Side-chain replacements in a minibinder against YedF

The target is the sulfurtransferase-like selenium metabolism protein YedF from Arcobacteraceae, or possibly one domain of it: MEEKATRKLFSNKTYEKRQTIMQQDTKDKTVFLKSDKIGEGELGSMLIRGFLKAMVEQEKLPSKIICVNSAVLLTTTNDENDDALIALKDLQSKGVEIFSCGTCLDFYEKRDDLKVGVAGNAMDTIQTLLNTNTVTL

The starting binder is a 94-residue miniprotein: GETYTSSMKEPHELTYKGGATVRIMKLEKNTLMVVATIGNRSYIVIYEAKNLIVTVDEDKKKDIVTVTITDEDGDKIIMTLDLNTKEVEIEIIQ

A model of the two together, with the target as the first chain:
């Protein structure tokens, strides 16, 4: 078997422009977030933030995070110090693709408020969930 | 081939023989993310610059896909996917 690594290596580049190049083993792991909490209340809010922060520190990262329902509030918060937003931005900078449900963004009137990731749609979401190894929090 | 600019409004995904994919998305006003997946690996470029242009060309005789990301200064990143060997080369041109 001969899948070979890239010959033009990951090189960090210019401080005048930002060009980031990464290579990762494909795990086809998708994290599916259905809520801005794990469970209810203040503890639920702390838990989603704690797990996202811990995810940033892992050697193996998901390829995608998909946010639906109230989870889109995490990607659209105006609180730039929100630990969930910070973690999600850090994950994106490490090559994780982050999607927020477009219909959900419209429901919360947050379509123009994304601070991380891009809008996604239901067809692509279902296709991803059916074709990758999905975990949910 | 296909051409995308930094004014794109939604993600695009291109699929090639053998299951290789190239995904192109705008992260914010001057930042694009390109993800090439082939074999068991993903190759990610995040490029922040003004007026980025991405071109994707497929040479069906050689089974090579070339993704070129060019900024307004003429600097580029070129990703070359060999669909048969599943090798990817990435060049930075400044």
């Amino acid at each position: 078997m001969e899948e070979k690594a890239t010959r033009k290596l990951f090189s960090n580049k210019t401080y005048e422009k930002r060009q980031t190049i990464m290579q990762q083993d494909t795990k086809d792991k998708t994290v599916f977030l259905k809520s801005d909490k794990i469970g209810e209340g203040e503890l639920g809010s702390m838990l989603i933030r704690g797990f996202l922060k811990a995810m940033v520190e892992q050697e193996k990262l998901p390829s995608k995070i998909i946010c639906v329902n109230s989870a889109v509030l995490l990607t659209t918060t105006n609180d730039e110090n929100d630990d969930a937003l910070i973690a999600l931005k850090d994950l994106q900078s490490k090559g994780v693709e982050i999607f927020s449900c477009g219909t959900c963004l419209d429901f919360y009137e947050k379509r123009d408020d994304l601070k991380v990731g891009v809008a996604g749609n239901a067809m692509d979401t279902i296709q991803t969930l059916l074709n990758t190894n999905t975990v949910t929090l | 081939g296909e051409t995308y600019t930094s004014s794109m409004k939604e993600p695009h995904e291109l699929t090639y023989k053998g299951g290789a994919t190239v995904r192109i998305m705008k992260l914010e006003k001057n930042t694009l993310m390109v993800v090439a997946t082939i074999g068991n690996r993903s190759y990610i470029v995040i490029y922040e610059a003004k007026n980025l242009i991405v071109t994707v060309d497929e040479d069906k005789k050689k089974d090579i896909v070339t993704v070129t990301i060019t900024d307004e200064d003429g600097d580029k990143i070129i990703m070359t996917l060999d669909l048969n060997t599943k090798e990817v080369e990435i060049e930075i041109i400044q």

The site centers on a target strand running from Arg18 to Asp25, flanked by Lys17 and Thr26. Beside it lies a patch formed by Gln92 and Ser93 on a helix, Gly95 in a loop, Glu97 on another strand, and nearby Val118. The binder's fifth strand pairs with the central target strand through backbone hydrogen bonds, while its third and fourth strands face the patch.

All structures and outcomes here are a computer model's assessment of the interface, and none is a laboratory measurement. Each design makes one or two replacements in the best binder so far, called the reference, and is compared with it.

Design 1. Glu48Lys leaves predicted affinity essentially unchanged. At the end of the binder's fifth strand, either residue makes a backbone hydrogen bond with target Arg18. Lysine brings a like charge near that arginine, and binder Lys50 gains contact with target Tyr15. The charge reversal is probably tolerated because this position binds through its main chain. The starting binder remains the reference.

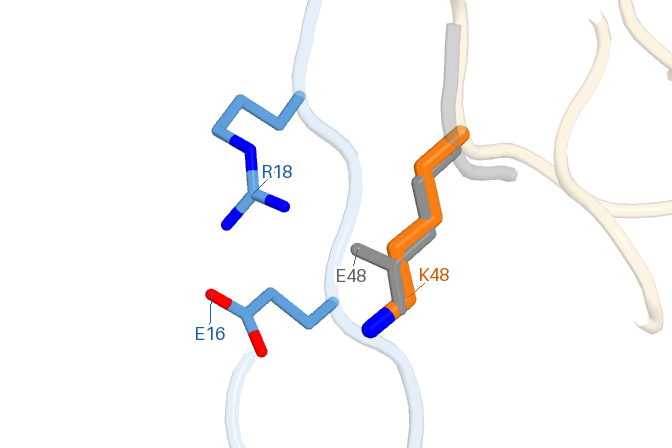
Glu48Lys near target Glu16 and Arg18, with the old side chain in gray, the new one in orange and target residues in blue. Here and below, any dashes link polar atoms that lie close in one sampled model; the text goes by what most predictions agree on, which may be fewer bonds.

Design 2. With Ile44Gln and Ile46Val together, predicted binding is much weaker. In the reference, both isoleucines lie on the pairing strand and press against target Met22, with Ile44 also reaching Gln24 and Ile46 reaching Ser93. The altered binder cannot be placed reliably. One polar and one shorter side chain plausibly cover the methionine poorly, but their effects cannot be separated.

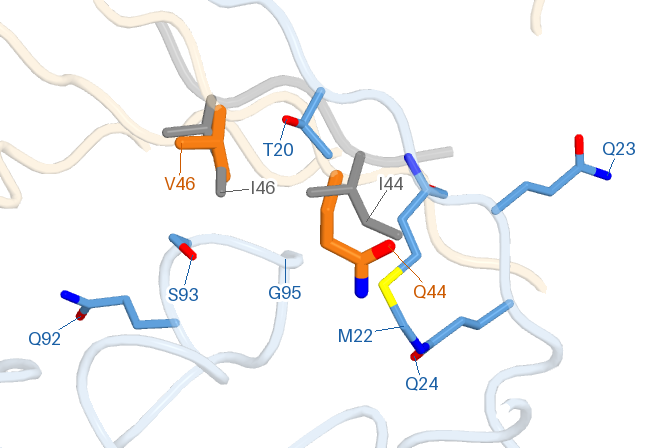
Ile44Gln and Ile46Val with target Thr20, Met22, Gln24, Ser93 and Gly95.

Design 3. Met33Ser is far inferior by the score. From the binder's fourth strand, methionine lies against target Gly95 and Glu97; with serine, the model finds no dependable arrangement of the complex. Glycine has no side chain and leaves backbone exposed, which a long, nonpolar neighbor can cover. Serine is presumably too short to do so.

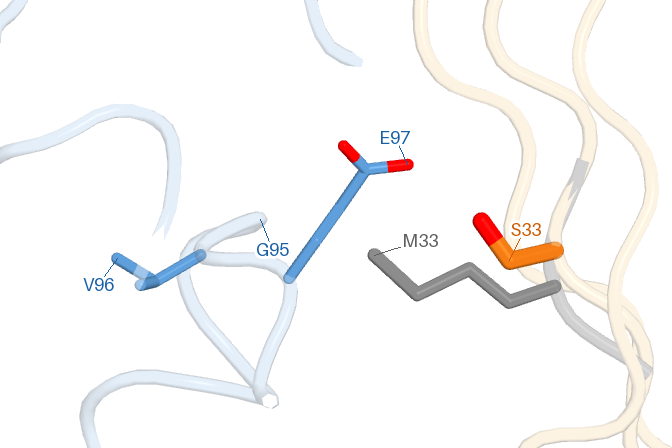
Met33Ser beside target Gly95, Val96 and Glu97.

Design 4. Combining Met33Gln with Tyr47His gives much lower predicted affinity and an uncertain binding mode. Glutamine approaches methionine in length but offers a polar amide to the Gly95 patch. Histidine replaces a tyrosine on the pairing strand that both rests on target Gln19 and hydrogen-bonds to it. Either replacement, or both, could be responsible.

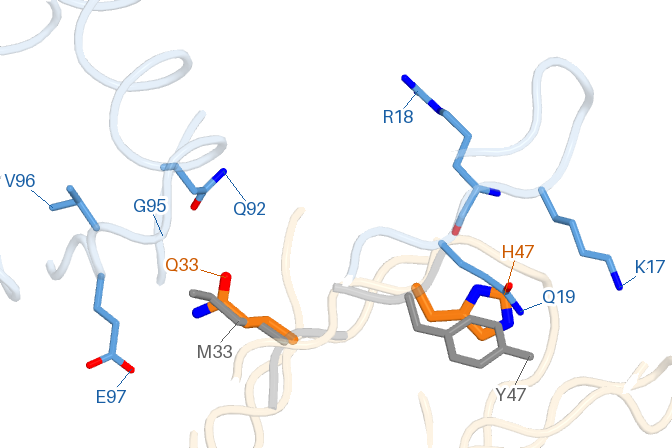
Met33Gln and Tyr47His with target residues including Gln19, Gly95 and Glu97.

Design 5. Predicted binding is far weaker for Leu27Ser with Glu87Gln. Leu27, in a binder loop, leans on target Gln92, whereas Glu87 on the ninth strand has no lasting contact with the target. No trustworthy placement emerges for the pair. Loss of the leucine's nonpolar surface is the likelier cause, although it is not tested alone.

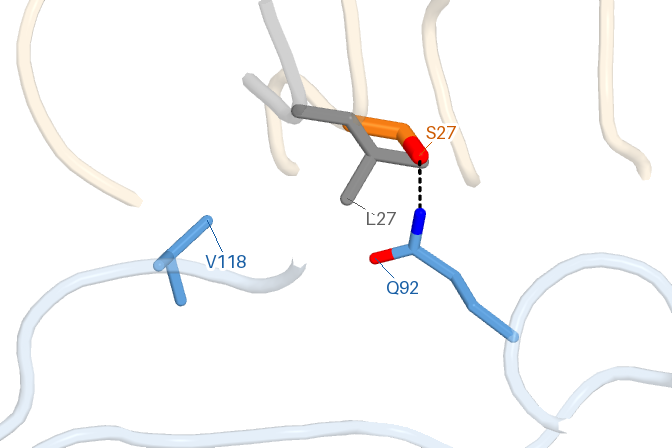
Leu27Ser near target Gln92 and Val118.

Design 6. Glu48Asp is level with the reference by the score. The shorter acid keeps the backbone bond to target Arg18 and adds a hydrogen bond and packing with Tyr15, which binder Lys50 also touches. Added contacts need not bring a gain, and this position again seems to depend on its backbone. The replacement is not kept.

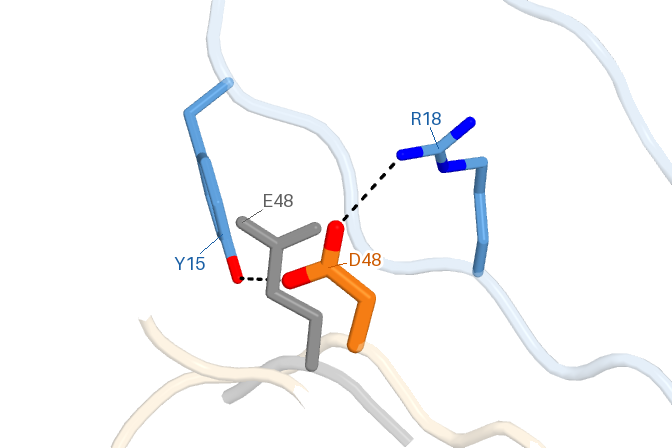
Glu48Asp with target Tyr15 and Arg18.

Design 7. Ile46Glu together with Glu89Leu makes predicted affinity much lower, and the complex is no longer modeled with confidence. Binder Glu89, on the ninth strand, has no regular partner on the target. Ile46 sits against target Met22 and Ser93, where a carboxylate would shed water with no positive partner to compensate. That is a reasonable explanation, though the second replacement may contribute.

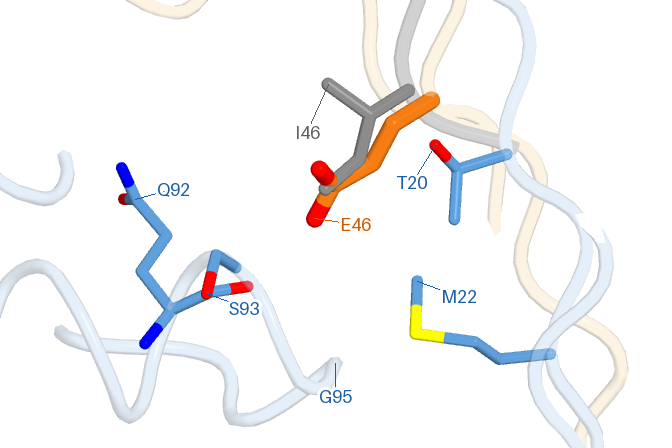
Ile46Glu with target Thr20, Met22, Gln92, Ser93 and Gly95.

Design 8. Asn40Gly with Ile77Val is superior by the score. In the loop before the pairing strand, glycine preserves the backbone hydrogen bonds to target Thr26. On the eighth strand, valine keeps contact with target Gln19 but gives up Ile21. Elsewhere, binder Thr37 meets Thr26, Arg41 forms a salt bridge with Asp25, and Ile44 reaches Gly95. Glycine's backbone freedom may help the loop settle, but the credit belongs to the pair. This design becomes the reference.

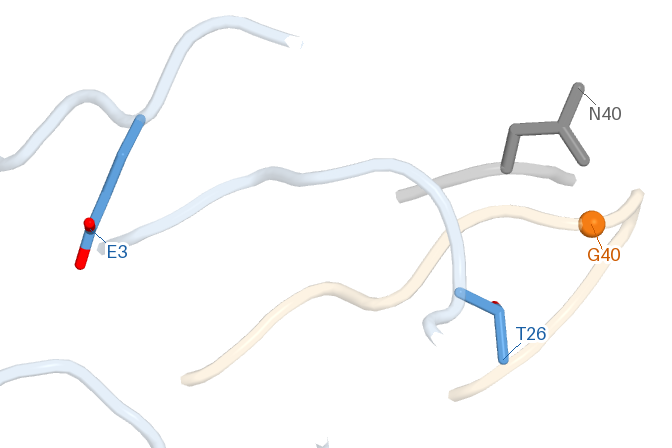
Asn40Gly with target Glu3 and Thr26.

Design 9. For Val45Leu with Glu48Arg, predicted binding is much weaker. At position 45 of the pairing strand, both residues only graze target Thr20 and Ile21. Arg48 retains the backbone bond to target Arg18 while placing a like charge nearby. Binder Ala49 gains contact with Lys17, but Met25 leaves target Phe99 and Ser42 loses its hydrogen bonds to Thr26. Since lysine is tolerated at 48, repulsion alone is an unconvincing explanation; the distant losses suggest a shift in how the binder sits.

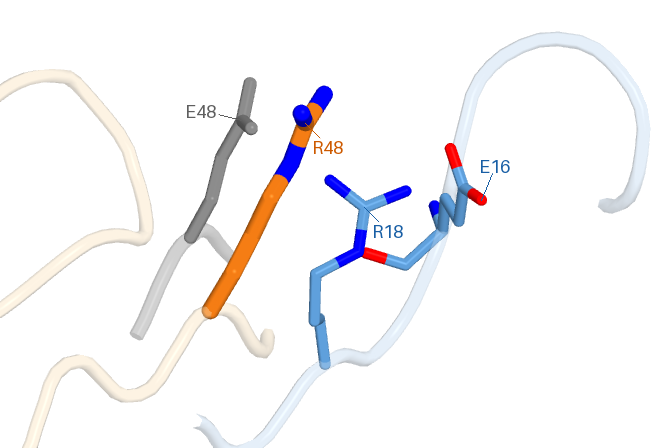
Glu48Arg near target Glu16 and Arg18.

Design 10. Gln94Glu lowers predicted affinity. The binder's terminal glutamine hydrogen-bonds to target Gln19, while glutamate merely brushes Gln19 and Asn12. The bridge from binder Arg41 to Asp25 and the bonds from Ser42 to Thr26 also disappear. An amide can both donate and accept hydrogen bonds, whereas a carboxylate only accepts, which may explain the local loss.

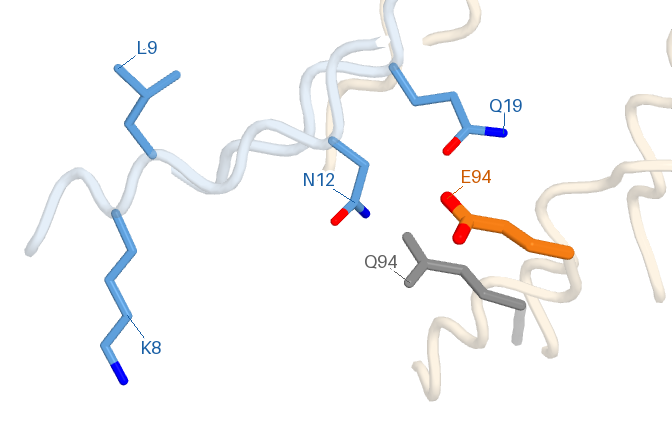
Gln94Glu with target Lys8, Leu9, Asn12 and Gln19.

Design 11. Ser42Arg makes predicted binding stronger. Serine on the pairing strand bonds to the backbone of target Gln24 and to Thr26. Arginine keeps the backbone pairing, adds another hydrogen bond to Gln24, and lies against Thr26 and Ser63. It also bonds to the Gly95 backbone and forms a salt bridge with Glu97. Its reach and positive charge appear to link both parts of the site, outweighing the lost hydrogen bonds to Thr26 and binder Thr37's contact there. This is the new reference.

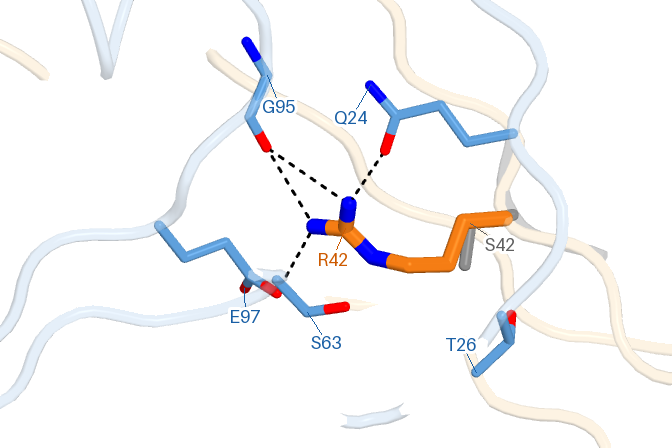
Ser42Arg with target Gln24, Thr26, Ser63, Gly95 and Glu97.

Design 12. Met33Leu is far inferior by the score. Methionine in the reference covers target Gly95, but leucine loses that contact and only skims Glu97. Nonpolar character is evidently not enough. Taken with the serine and glutamine designs, this suggests a need for a side chain that is long, unbranched and nonpolar.

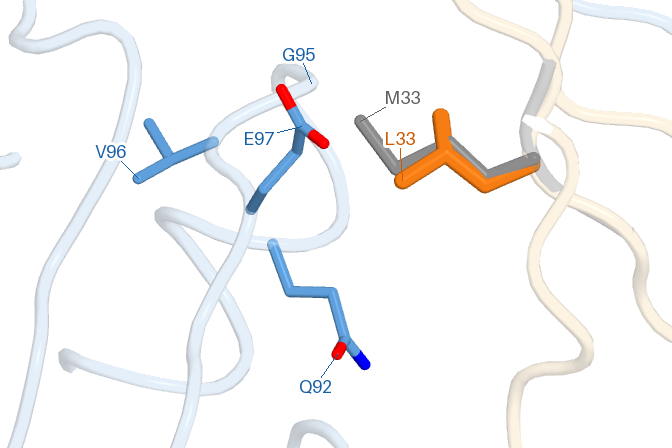
Met33Leu beside target Gln92, Gly95, Val96 and Glu97.

Design 13. Predicted affinity is lower with Asp71Ile. On the binder's seventh strand, Asp71 joins Asp73 and Asp75 in salt bridges to target Lys17. Isoleucine makes no persistent contact, the Asp73 bridge is lost too, and binder Val77 leaves Gln19. The acids seem to hold the flexible lysine as a group, so removing one costs more than its own contact.

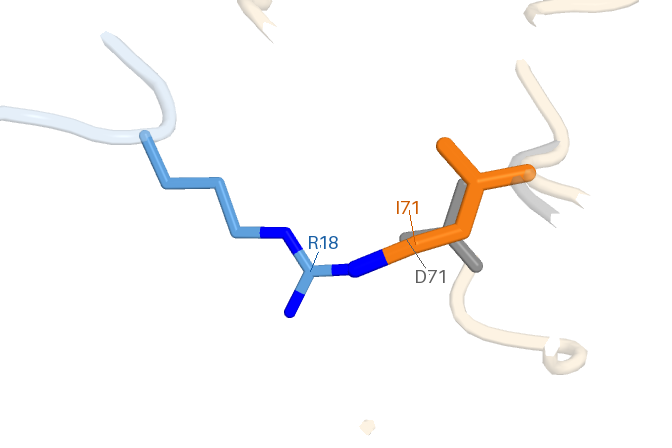
Asp71Ile near target Arg18, with the old binder superimposed on the new pose.

Design 14. With Leu32Phe, predicted binding is stronger. Neither residue at this position on the fourth strand touches the target consistently, so the contacts do not explain the gain. The ring might improve packing within the binder and steady neighboring Met33, but that is conjecture. The design becomes the reference.

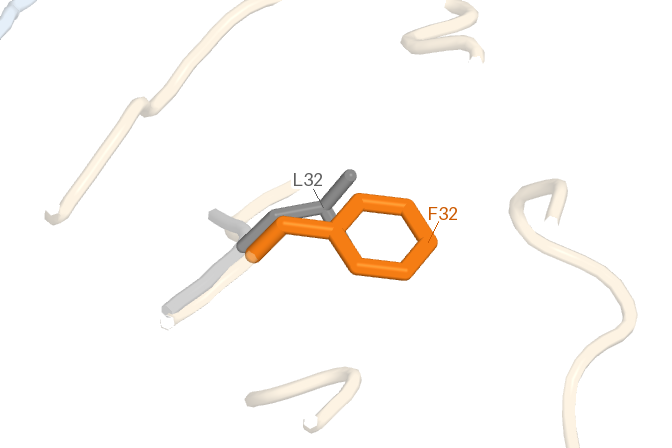
Leu32Phe, with no target residue close enough to be drawn.

Design 15. Pro11Ala with Lys61Asp leaves predicted affinity about where it is. Both are in binder loops. Proline rests on target Val118, which alanine scarcely reaches, and position 61 stays clear of the target. Binder Lys29 also comes near the like charge of target Lys89. The proline contact appears to be peripheral, and the reference stands.

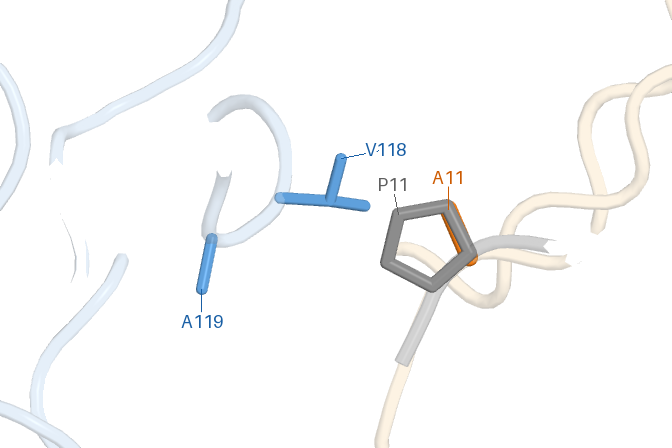
Pro11Ala near target Val118 and Ala119.

Design 16. Arg41Gln makes no appreciable difference to predicted binding. In the current reference, this arginine on the pairing strand lies against target Gln23. Glutamine instead hydrogen-bonds to Gln23 and Asp25, with a backbone bond to Thr26. This polar stretch seems to accept either side chain, and arginine is retained.

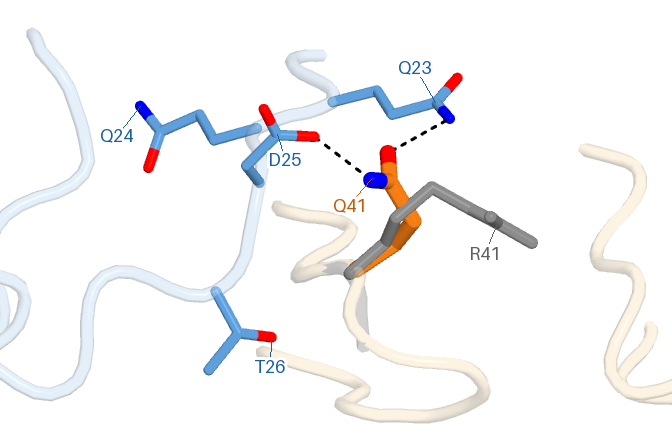
Arg41Gln with target Gln23, Gln24, Asp25 and Thr26.

Design 17. By the score, Ile92Val matches the reference. Isoleucine on the binder's ninth strand contacts target Ile21, while the shorter valine only just reaches Ile21 and Gln19. Binder Ile90 also covers Ile21 in the reference, which may make the lost methyl group dispensable. The replacement is not carried forward.

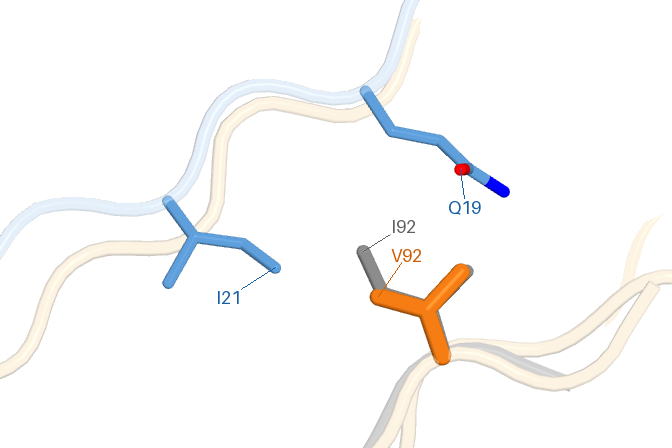
Ile92Val with target Gln19 and Ile21.

Design 18. Ile46Thr gives lower predicted affinity. Threonine preserves the backbone bond to target Thr20 but loses the packing against Met22 and Ser93, and binder Ile44 slips off Gly95. New contacts from binder Arg23 to Phe99 and from Arg42 to the Ser63 backbone do not compensate. This single replacement suggests that position 46 needs nonpolar bulk, consistent with the paired designs containing valine or glutamate.

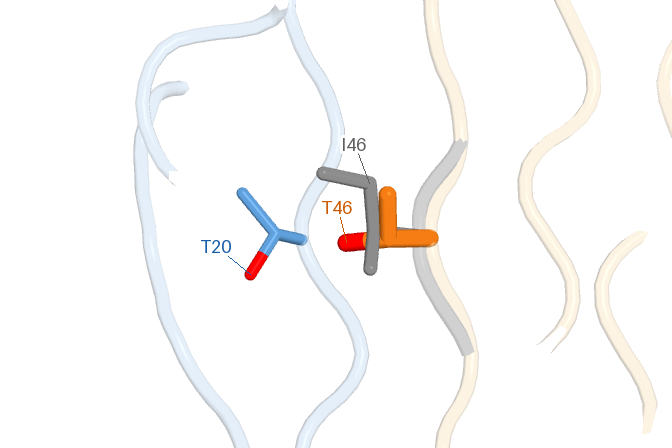
Ile46Thr near target Thr20, with the old binder superimposed on the new pose.

The best binder overall is design 14, which carries Leu32Phe, Asn40Gly, Ser42Arg and Ile77Val. It is far superior to the starting binder by the score, and its interface is predicted with confidence.

Its sequence is: GETYTSSMKEPHELTYKGGATVRIMKLEKNTFMVVATIGGRRYIVIYEAKNLIVTVDEDKKKDIVTVTITDEDGDKVIMTLDLNTKEVEIEIIQ

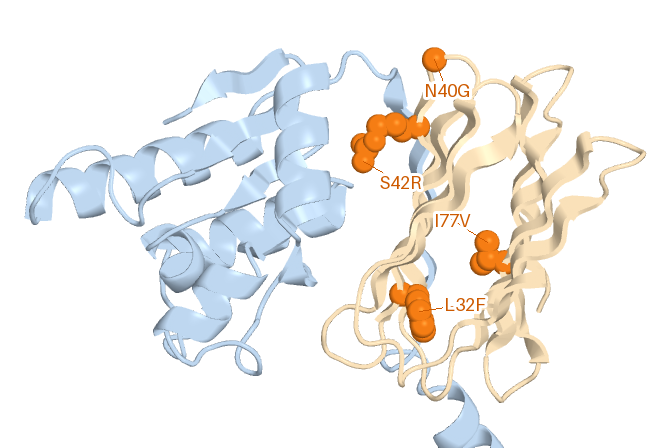
The whole final complex, with the target in pale blue, the binder in pale orange and side chains that differ from the start as orange spheres.

For this target, the predictions favor a binder strand paired with the backbone from Arg18 to Thr26, supported by nonpolar side chains: Ile44 and Ile46 over target Met22, Met33 over Gly95, and probably Leu27 against Gln92. They favor a long, positive side chain at binder position 42 to reach Glu97, a cluster of acids at 71, 73 and 75 around Lys17, and an amide at 94 facing Gln19, where Tyr47 also binds. Phe32 is favored without direct contact, and Gly40 and Val77 as a pair. Positions 11, 41, 48 and 92 tolerate some variation. The changes to avoid, according to these predictions, are shortening or branching Met33, making the side chains over Met22 smaller or polar, removing the acid at 71, introducing one at 94, and combining Leu45 with Arg48.